Designing a minibinder against nucleoside 2-deoxyribosyltransferase

This site on nucleoside 2-deoxyribosyltransferase poses a problem of mixed chemistry. A helix rich in alanine, leucine and isoleucine lies beside strands bearing a tyrosine and a glutamate, so a binder must cover a nonpolar surface while accommodating polar groups next door. All structures and binding effects described here come from computer prediction, and none is a laboratory measurement.

Target sequence: MKKIYISGKITNNANYKADFEAAELALKIAGFQPVNPAEEHLPDGATWADYMRHDIKLLCDCDAIYMLNGWRESAGAKIEHKLARDLGIEIIYEIKKPVYNTEYRHAQYMKNREEINRKARARYRAKCGIKAIKEAE

Starting binder, 89 residues: SLKEELKELYGVSLEEIEELGVEELKELIEEYFEKAEKYKINSEKVKELKKEISEEYEKIASGEFSEESIKKFFFLLSAFRNIVIIYQQ

A model of the two together, with the target as the first chain:
Amino acid sequence: MKKIYISGKITNNANYKADFEAAELALKIAGFQPVNPAEEHLPDGATWADYMRHDIKLLCDCDAIYMLNGWRESAGAKIEHKLARDLGIEIIYEIKKPVYNTEYRHAQYMKNREEINRKARARYRAKCGIKAIKEAE
Amino acid sequence: SLKEELKELYGVSLEEIEELGVEELKELIEEYFEKAEKYKINSEKVKELKKEISEEYEKIASGEFSEESIKKFFFLLSAFRNIVIIYQQ
Repeated sequence: MKKIYISGKITNNANYKADFEAAELALKIAGFQPVNPAEEHLPDGATWADYMRHDIKLLCDCDAIYMLNGWRESAGAKIEHKLARDLGIEIIYEIKKPVYNTEYRHAQYMKNREEINRKARARYRAKCGIKAIKEAE
Repeated sequence: SLKEELKELYGVSLEEIEELGVEELKELIEEYFEKAEKYKINSEKVKELKKEISEEYEKIASGEFSEESIKKFFFLLSAFRNIVIIYQQ
């Protein structure tokens, strides 16, 4: 089973756990063995360098690396990317290019967005009272 | 705008879901499912994930949603998007 290391931005990314977990689930469903470093716990007092050394050991045991969006904004992910390139570890990217074929559909959607959205919110407000405004419970 | 939010193919946040209407969410789901068909992504686990996404969408469409159900919907969509990207490699 191919082991795939997940790399991406953790600091200044409030959704990093969800992003790494979504990639982990996708890799499992695709038949791979994910390695998710965001789940690693080192002893209290561990430095950034301690985490990097640990993570590099995990990466070196993998057949490939999966680069999440925003990896270029992370010093750690850039180190991992360069190491993967230099060692010949296969590199897979979450996003490579904008999707041009969606632009036409988005333009059509944008022309009608306000009216469609207004009608949908009004229907939900009438059906559910204030719940459509997200006052949970 | 929705165009700006999708042009980079970033994940959908809770705030983005709250700004989107029911029809826009349906179109987003259909786009991902169409890509999966294009790449013949149809394993049993993928079929289960599609079912879960559809179930969470119905909660949103019926007005029976919570912060947790919206987060689950976003998480499942993000995982599905990742599957499509992986198979394109």

The starting design meets the site mainly with its fourth helix. Every substitution is made in the binder, and each variant is built on the best design so far and compared with it.

Changing serine 78 to isoleucine is predicted to weaken binding greatly. Ser78, in the fourth helix, only grazes target Ala22, and the variant has no reliable bound pose. A branched side chain may need more room than this spot offers.

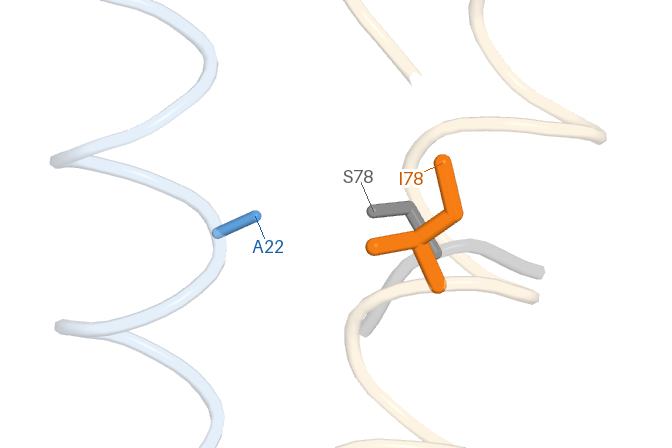
Serine 78 to isoleucine near target Ala22, with the old side chain gray, the new one orange and target residues blue. Throughout, dashed lines are the polar contacts of just the one model drawn; a bond that most other predictions lack is treated as absent in the text.

Serine 1 to tyrosine, together with leucine 2 to valine, is predicted to be harmful. Neither original residue at the binder's amino terminus holds a steady target contact, yet the modelled complex becomes uncertain. The contacts offer no explanation, and the two effects cannot be separated.

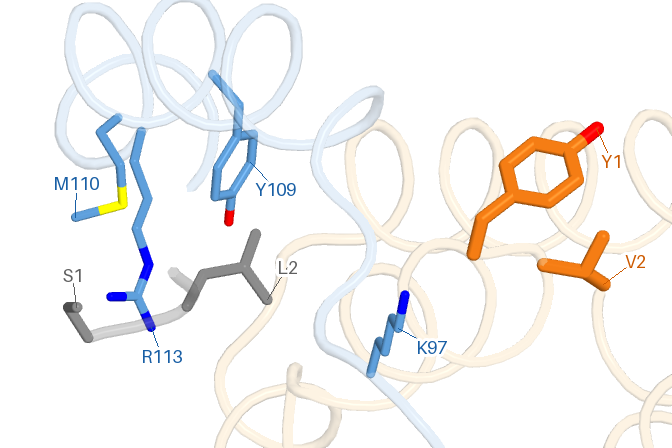
Serine 1 to tyrosine and leucine 2 to valine, overlaid on the earlier pose, with target Lys97, Tyr109, Met110 and Arg113.

With isoleucine 86 to valine, predicted binding weakens sharply. Ile86 extends from the fourth helix to target Ala26, Leu27 and Tyr66, spanning helix and strand. Valine is just one carbon smaller, but no convincing pose remains, which suggests that isoleucine's full reach is needed.

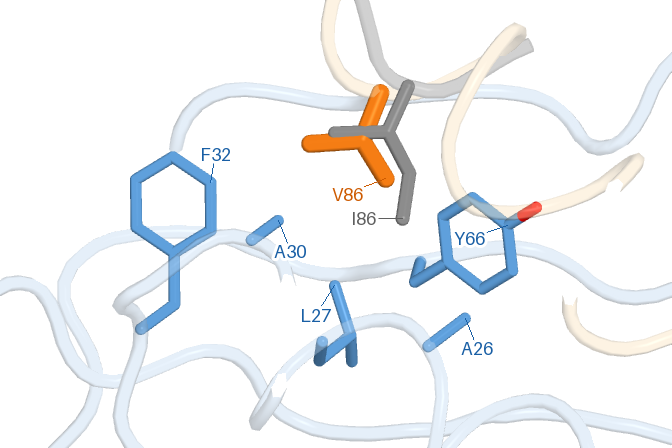
Isoleucine 86 to valine, with target Ala26, Leu27, Ala30, Phe32 and Tyr66.

Pairing alanine 61 to tyrosine with asparagine 82 to tyrosine is predicted to weaken binding. Ala61, in the third helix, has no steady target contact, whereas Asn82, in the fourth, lies against target Tyr66 and hydrogen-bonds to it. The variant cannot be placed with confidence. Tyrosine may be too long to preserve that bond, although the substitution at 61 could also be responsible.

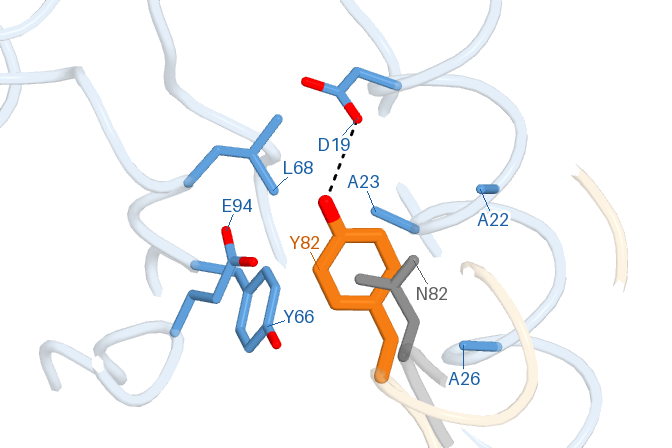
Asparagine 82 to tyrosine, with target residues including Ala22, Ala26, Tyr66 and Glu94.

Isoleucine 83 to valine is predicted to strengthen binding. Both side chains rest on target Ala26 and Ile29, but the binder shifts its pose. A shorter nonpolar group plausibly lets the fourth helix settle more comfortably while keeping the same partners. Val83 is carried forward.

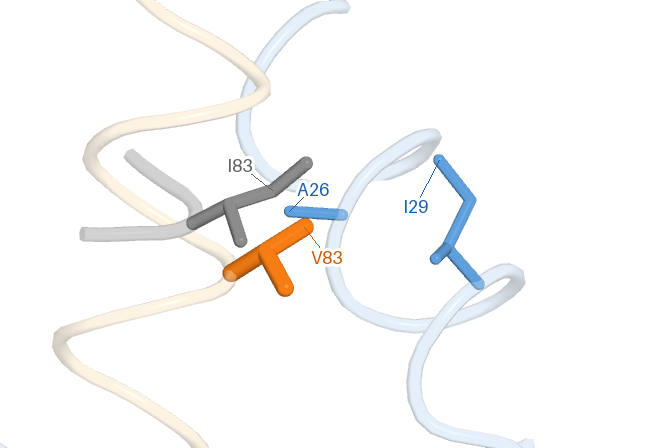
Isoleucine 83 to valine, with target Ala26 and Ile29.

Lysine 45 to arginine is predicted to be very harmful. Lys45 reaches from the third helix to lie against target Ile29, and with arginine the pose becomes unreliable. Both are positive, so shape is the likelier cause: the broad guanidinium group may fit poorly where lysine's slender chain sits well.

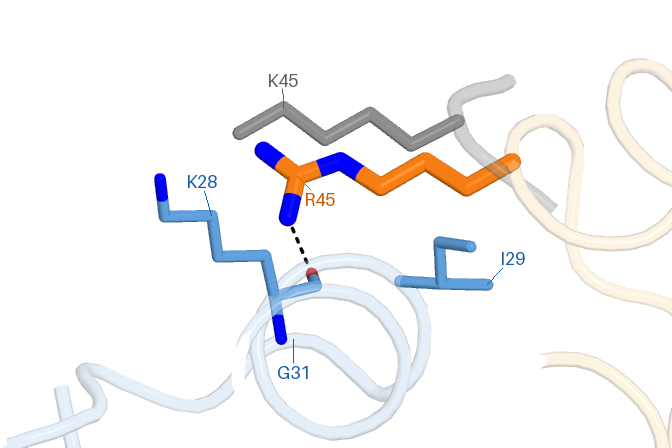
Lysine 45 to arginine, with target Lys28, Ile29 and Gly31.

Predicted binding weakens with glycine 21 to asparagine. Gly21, in the second helix, has no steady partner, while Asn21 brushes target Tyr100 in a shifted pose. Binder Leu77 now meets target Val99, and binder Arg81 hydrogen-bonds to the backbone of target Lys97. New contacts evidently need not mean a better arrangement overall.

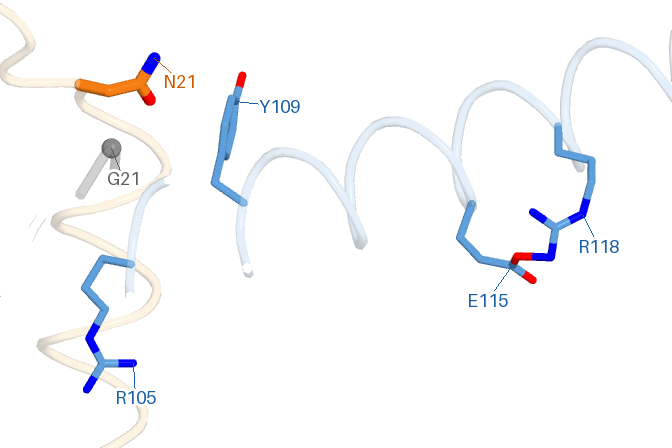
Glycine 21 to asparagine, with target Arg105, Tyr109, Glu115 and Arg118.

Lysine 7 to arginine is predicted to be harmless, though no help. Lys7, in the first helix, only skims target Asn15, and Arg7 has no steady contact after the pose shifts. So faint a contact probably contributes little, and lysine stays.

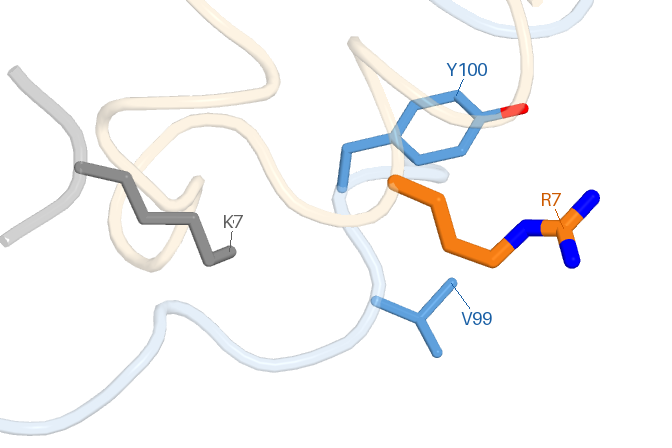
Lysine 7 to arginine, with the old binder overlaid on the new pose, near target Val99 and Tyr100.

Replacing glutamate 67 with tyrosine is predicted to be harmful. Although this position belongs to the fourth helix, neither side chain steadily touches the target. The pose moves, but the contacts leave the loss unexplained.

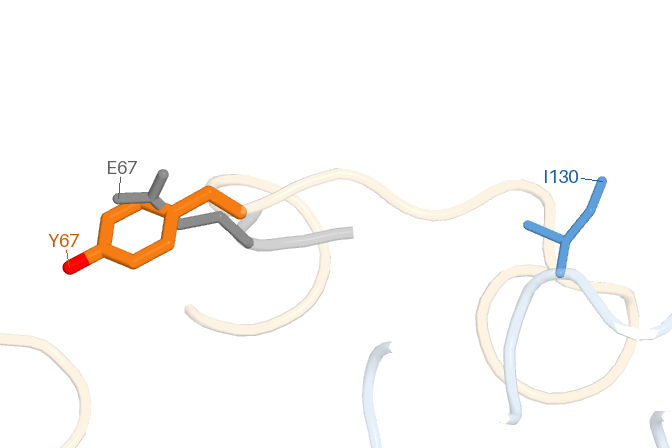
Glutamate 67 to tyrosine, with target Ile130.

Asparagine 82 to histidine is predicted to strengthen binding greatly. His82 keeps the packing and hydrogen bond that asparagine makes with target Tyr66, and in an adjusted pose it also lies against target Ala22, Ala23, Ala26 and Glu94. Its compact ring seems to suit both kinds of chemistry, offering a flat face to the alanines and a nitrogen for hydrogen bonding. The earlier variant with tyrosine here cautions that not every ring may fit. His82 joins Val83 in the best design so far.

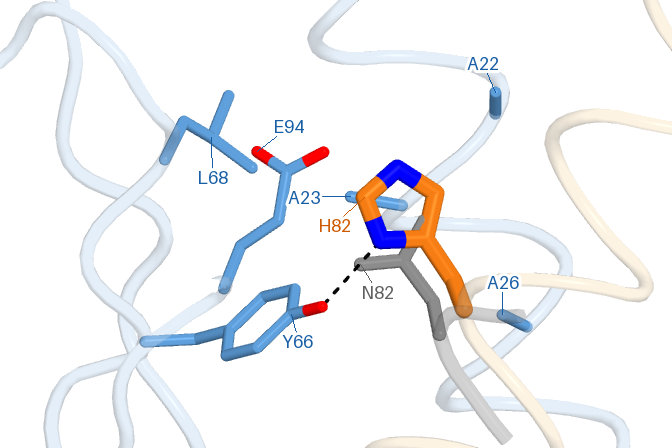
Asparagine 82 to histidine, with target Ala22, Ala23, Ala26, Tyr66, Leu68 and Glu94.

Glutamate 24 to leucine leaves predicted binding about the same. Glu24, in the second helix, has no steady contact, and Leu24 just reaches target Tyr100. As the pose shifts, binder Leu20 meets target Tyr109, and binder Glu23 and Glu27 form salt bridges with target Arg123 and Arg105, respectively. These additions bring no net gain, and the substitution is not kept.

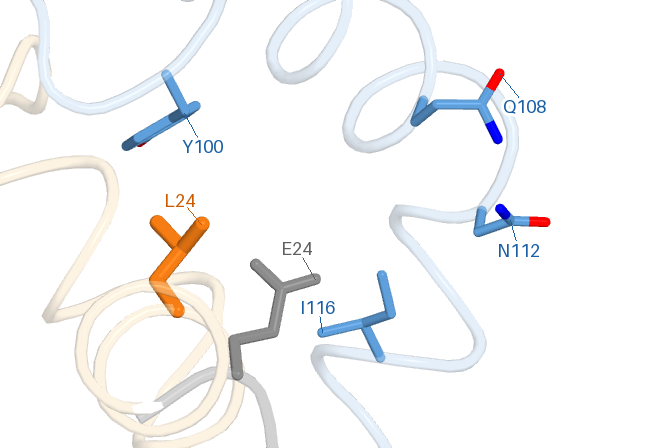
Glutamate 24 to leucine, with target Tyr100, Gln108, Asn112 and Ile116.

Leucine 25 to lysine, combined with alanine 79 to arginine, is predicted to weaken binding severely. Binder Leu25, in the second helix, has no steady target contact, but Ala79, in the fourth, sits against the target's Ala22 and Leu25. No trustworthy pose survives. A long, charged arginine probably crowds that nonpolar patch, though the lysine might also disturb the binder's own fold.

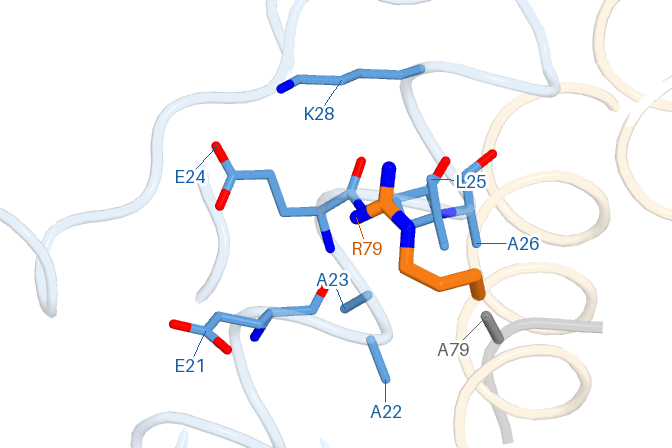
Alanine 79 to arginine, overlaid on the earlier pose, with target residues including Glu21, Ala22, Leu25 and Ala26.

Phenylalanine 75 to glycine is predicted to be harmful. The ring of Phe75, in the fourth helix, covers target Glu21, Ala22 and Leu25, whereas glycine retains only a faint touch on Ala22. Lost nonpolar coverage is the likely cost, and glycine also tends to loosen helices.

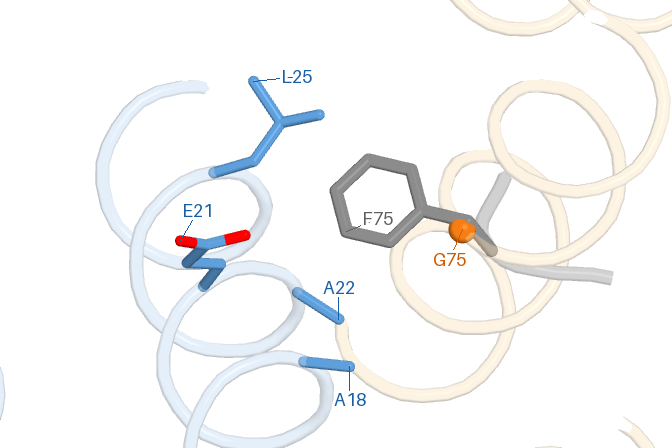
Phenylalanine 75 to glycine, with target Ala18, Glu21, Ala22 and Leu25.

Leucine 20 to arginine with tyrosine 32 to histidine is predicted to be helpful. Both positions lie in the second helix and lack steady target contacts before and after. The pose shifts, so the effect may be indirect, but the contacts do not explain it and neither substitution can take sole credit. Both are carried forward.

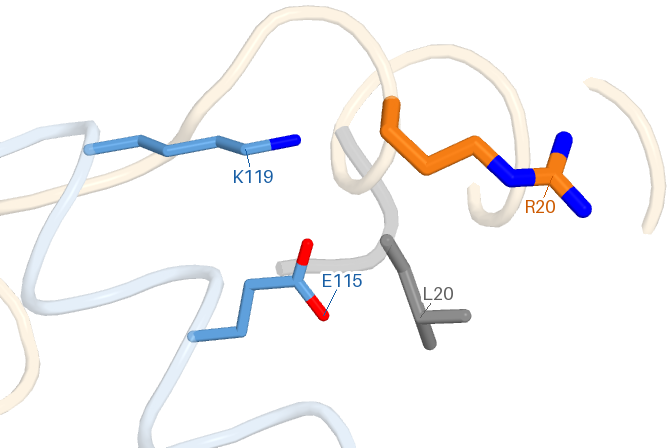
Leucine 20 to arginine, with the old binder overlaid on the new pose, near target Glu115 and Lys119.

Glutamine 89 to alanine makes little difference to predicted binding. Either version of this terminal residue leans on target Ile92, despite a shift in pose, so the contact apparently does not need glutamine's amide. Gln89 is retained.

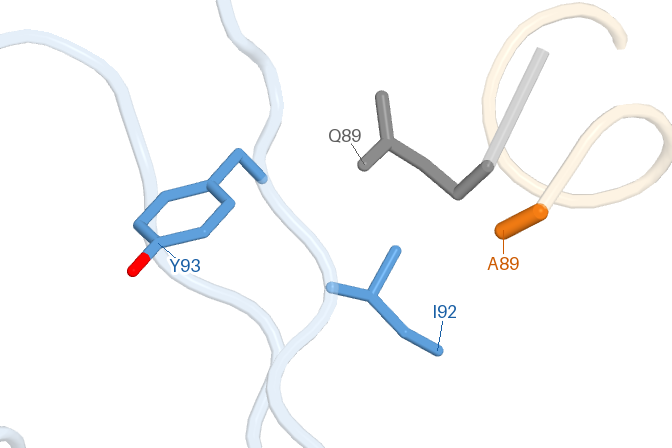
Glutamine 89 to alanine, with target Ile92 and Tyr93.

Glutamate 15 to lysine is predicted to be neutral. The pose moves, but this loop position has no steady target partner with either charge, which may be why the reversal is tolerated. It is not adopted.

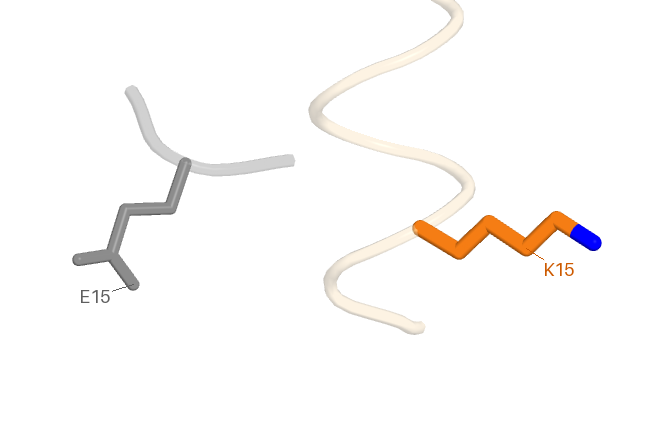
Glutamate 15 to lysine, with the old binder overlaid on the new pose and no target residue close enough to draw.

Glutamate 18 to glutamine plus glutamate 19 to alanine is predicted to be harmless. These positions, where a loop enters the second helix, make no steady target contact in either the old or the shifted pose. Their negative charges seem dispensable, but removing them gains nothing, so both stay.

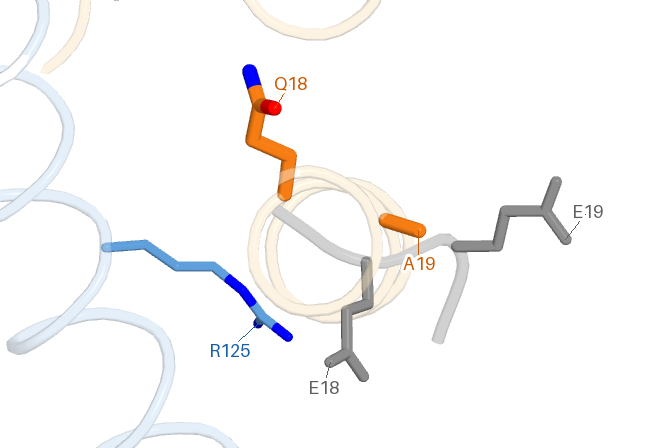
Glutamate 18 to glutamine and glutamate 19 to alanine, with the old binder overlaid on the new pose, near target Arg125.

With glutamate 16 to aspartate and glycine 21 to leucine, predicted binding is essentially unchanged. Glu16, in a loop, forms salt bridges with target Arg121 and Arg125, which the shorter aspartate loses. Meanwhile the pose shifts and Leu21 settles on target His106 and Tyr109. Binder Ile17 also meets target Tyr109, while binder Glu24 touches target Thr102 and pairs with target Arg105. Gains and losses may cancel, and neither substitution is kept.

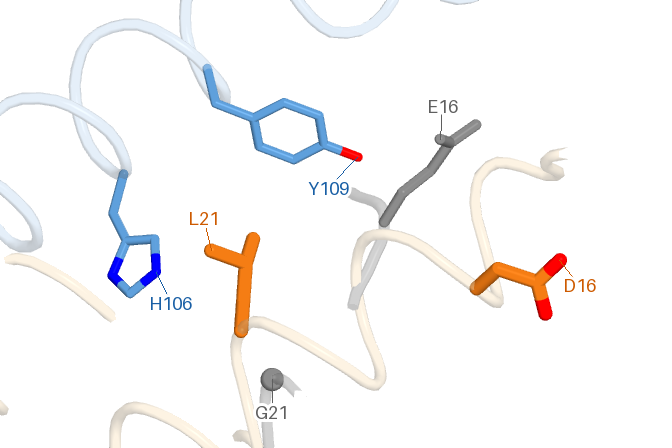
Glutamate 16 to aspartate and glycine 21 to leucine, with the old binder overlaid on the new pose, near target His106 and Tyr109.

The best design overall carries Arg20, His32, His82 and Val83. It has a confidently modelled interface and is predicted to bind much more strongly than the starting design.

Final sequence: SLKEELKELYGVSLEEIEERGVEELKELIEEHFEKAEKYKINSEKVKELKKEISEEYEKIASGEFSEESIKKFFFLLSAFRHVVIIYQQ

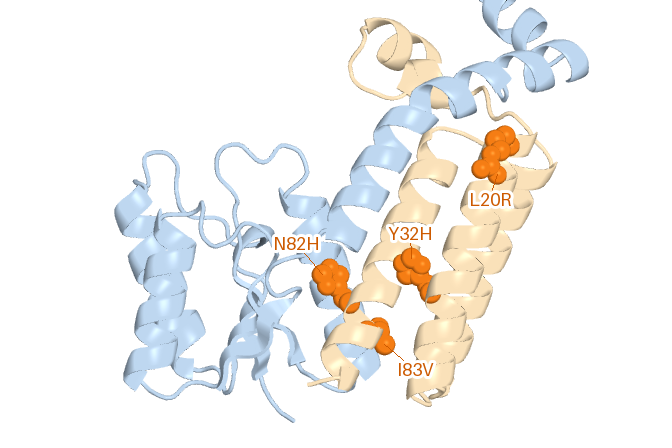
The whole final complex, with the target pale blue, the binder pale orange and side chains that differ from the start as orange spheres.

For this target, the predictions favor a binder helix fitted closely to the nonpolar face running from target Ala22 to Ala30. On the binder, they favor a broad hydrophobic side chain at 75, probably small ones at 78 and 79, valine at 83 and the longer isoleucine at 86. Histidine is preferred at 82, where it covers target alanines and hydrogen-bonds to target Tyr66, and lysine is preferred at 45, against target Ile29.

Around this core, binder Arg81 pairs with target Glu94, binder Tyr10 hydrogen-bonds to target Arg113, and binder Glu16 pairs with target Arg121 and Arg125, though none of these is tested alone. The predictions argue against adding bulk or charge where the helices meet closely, trimming the binder at 75 or 86, and assuming that a conservative substitution is safe or that extra peripheral contacts will help.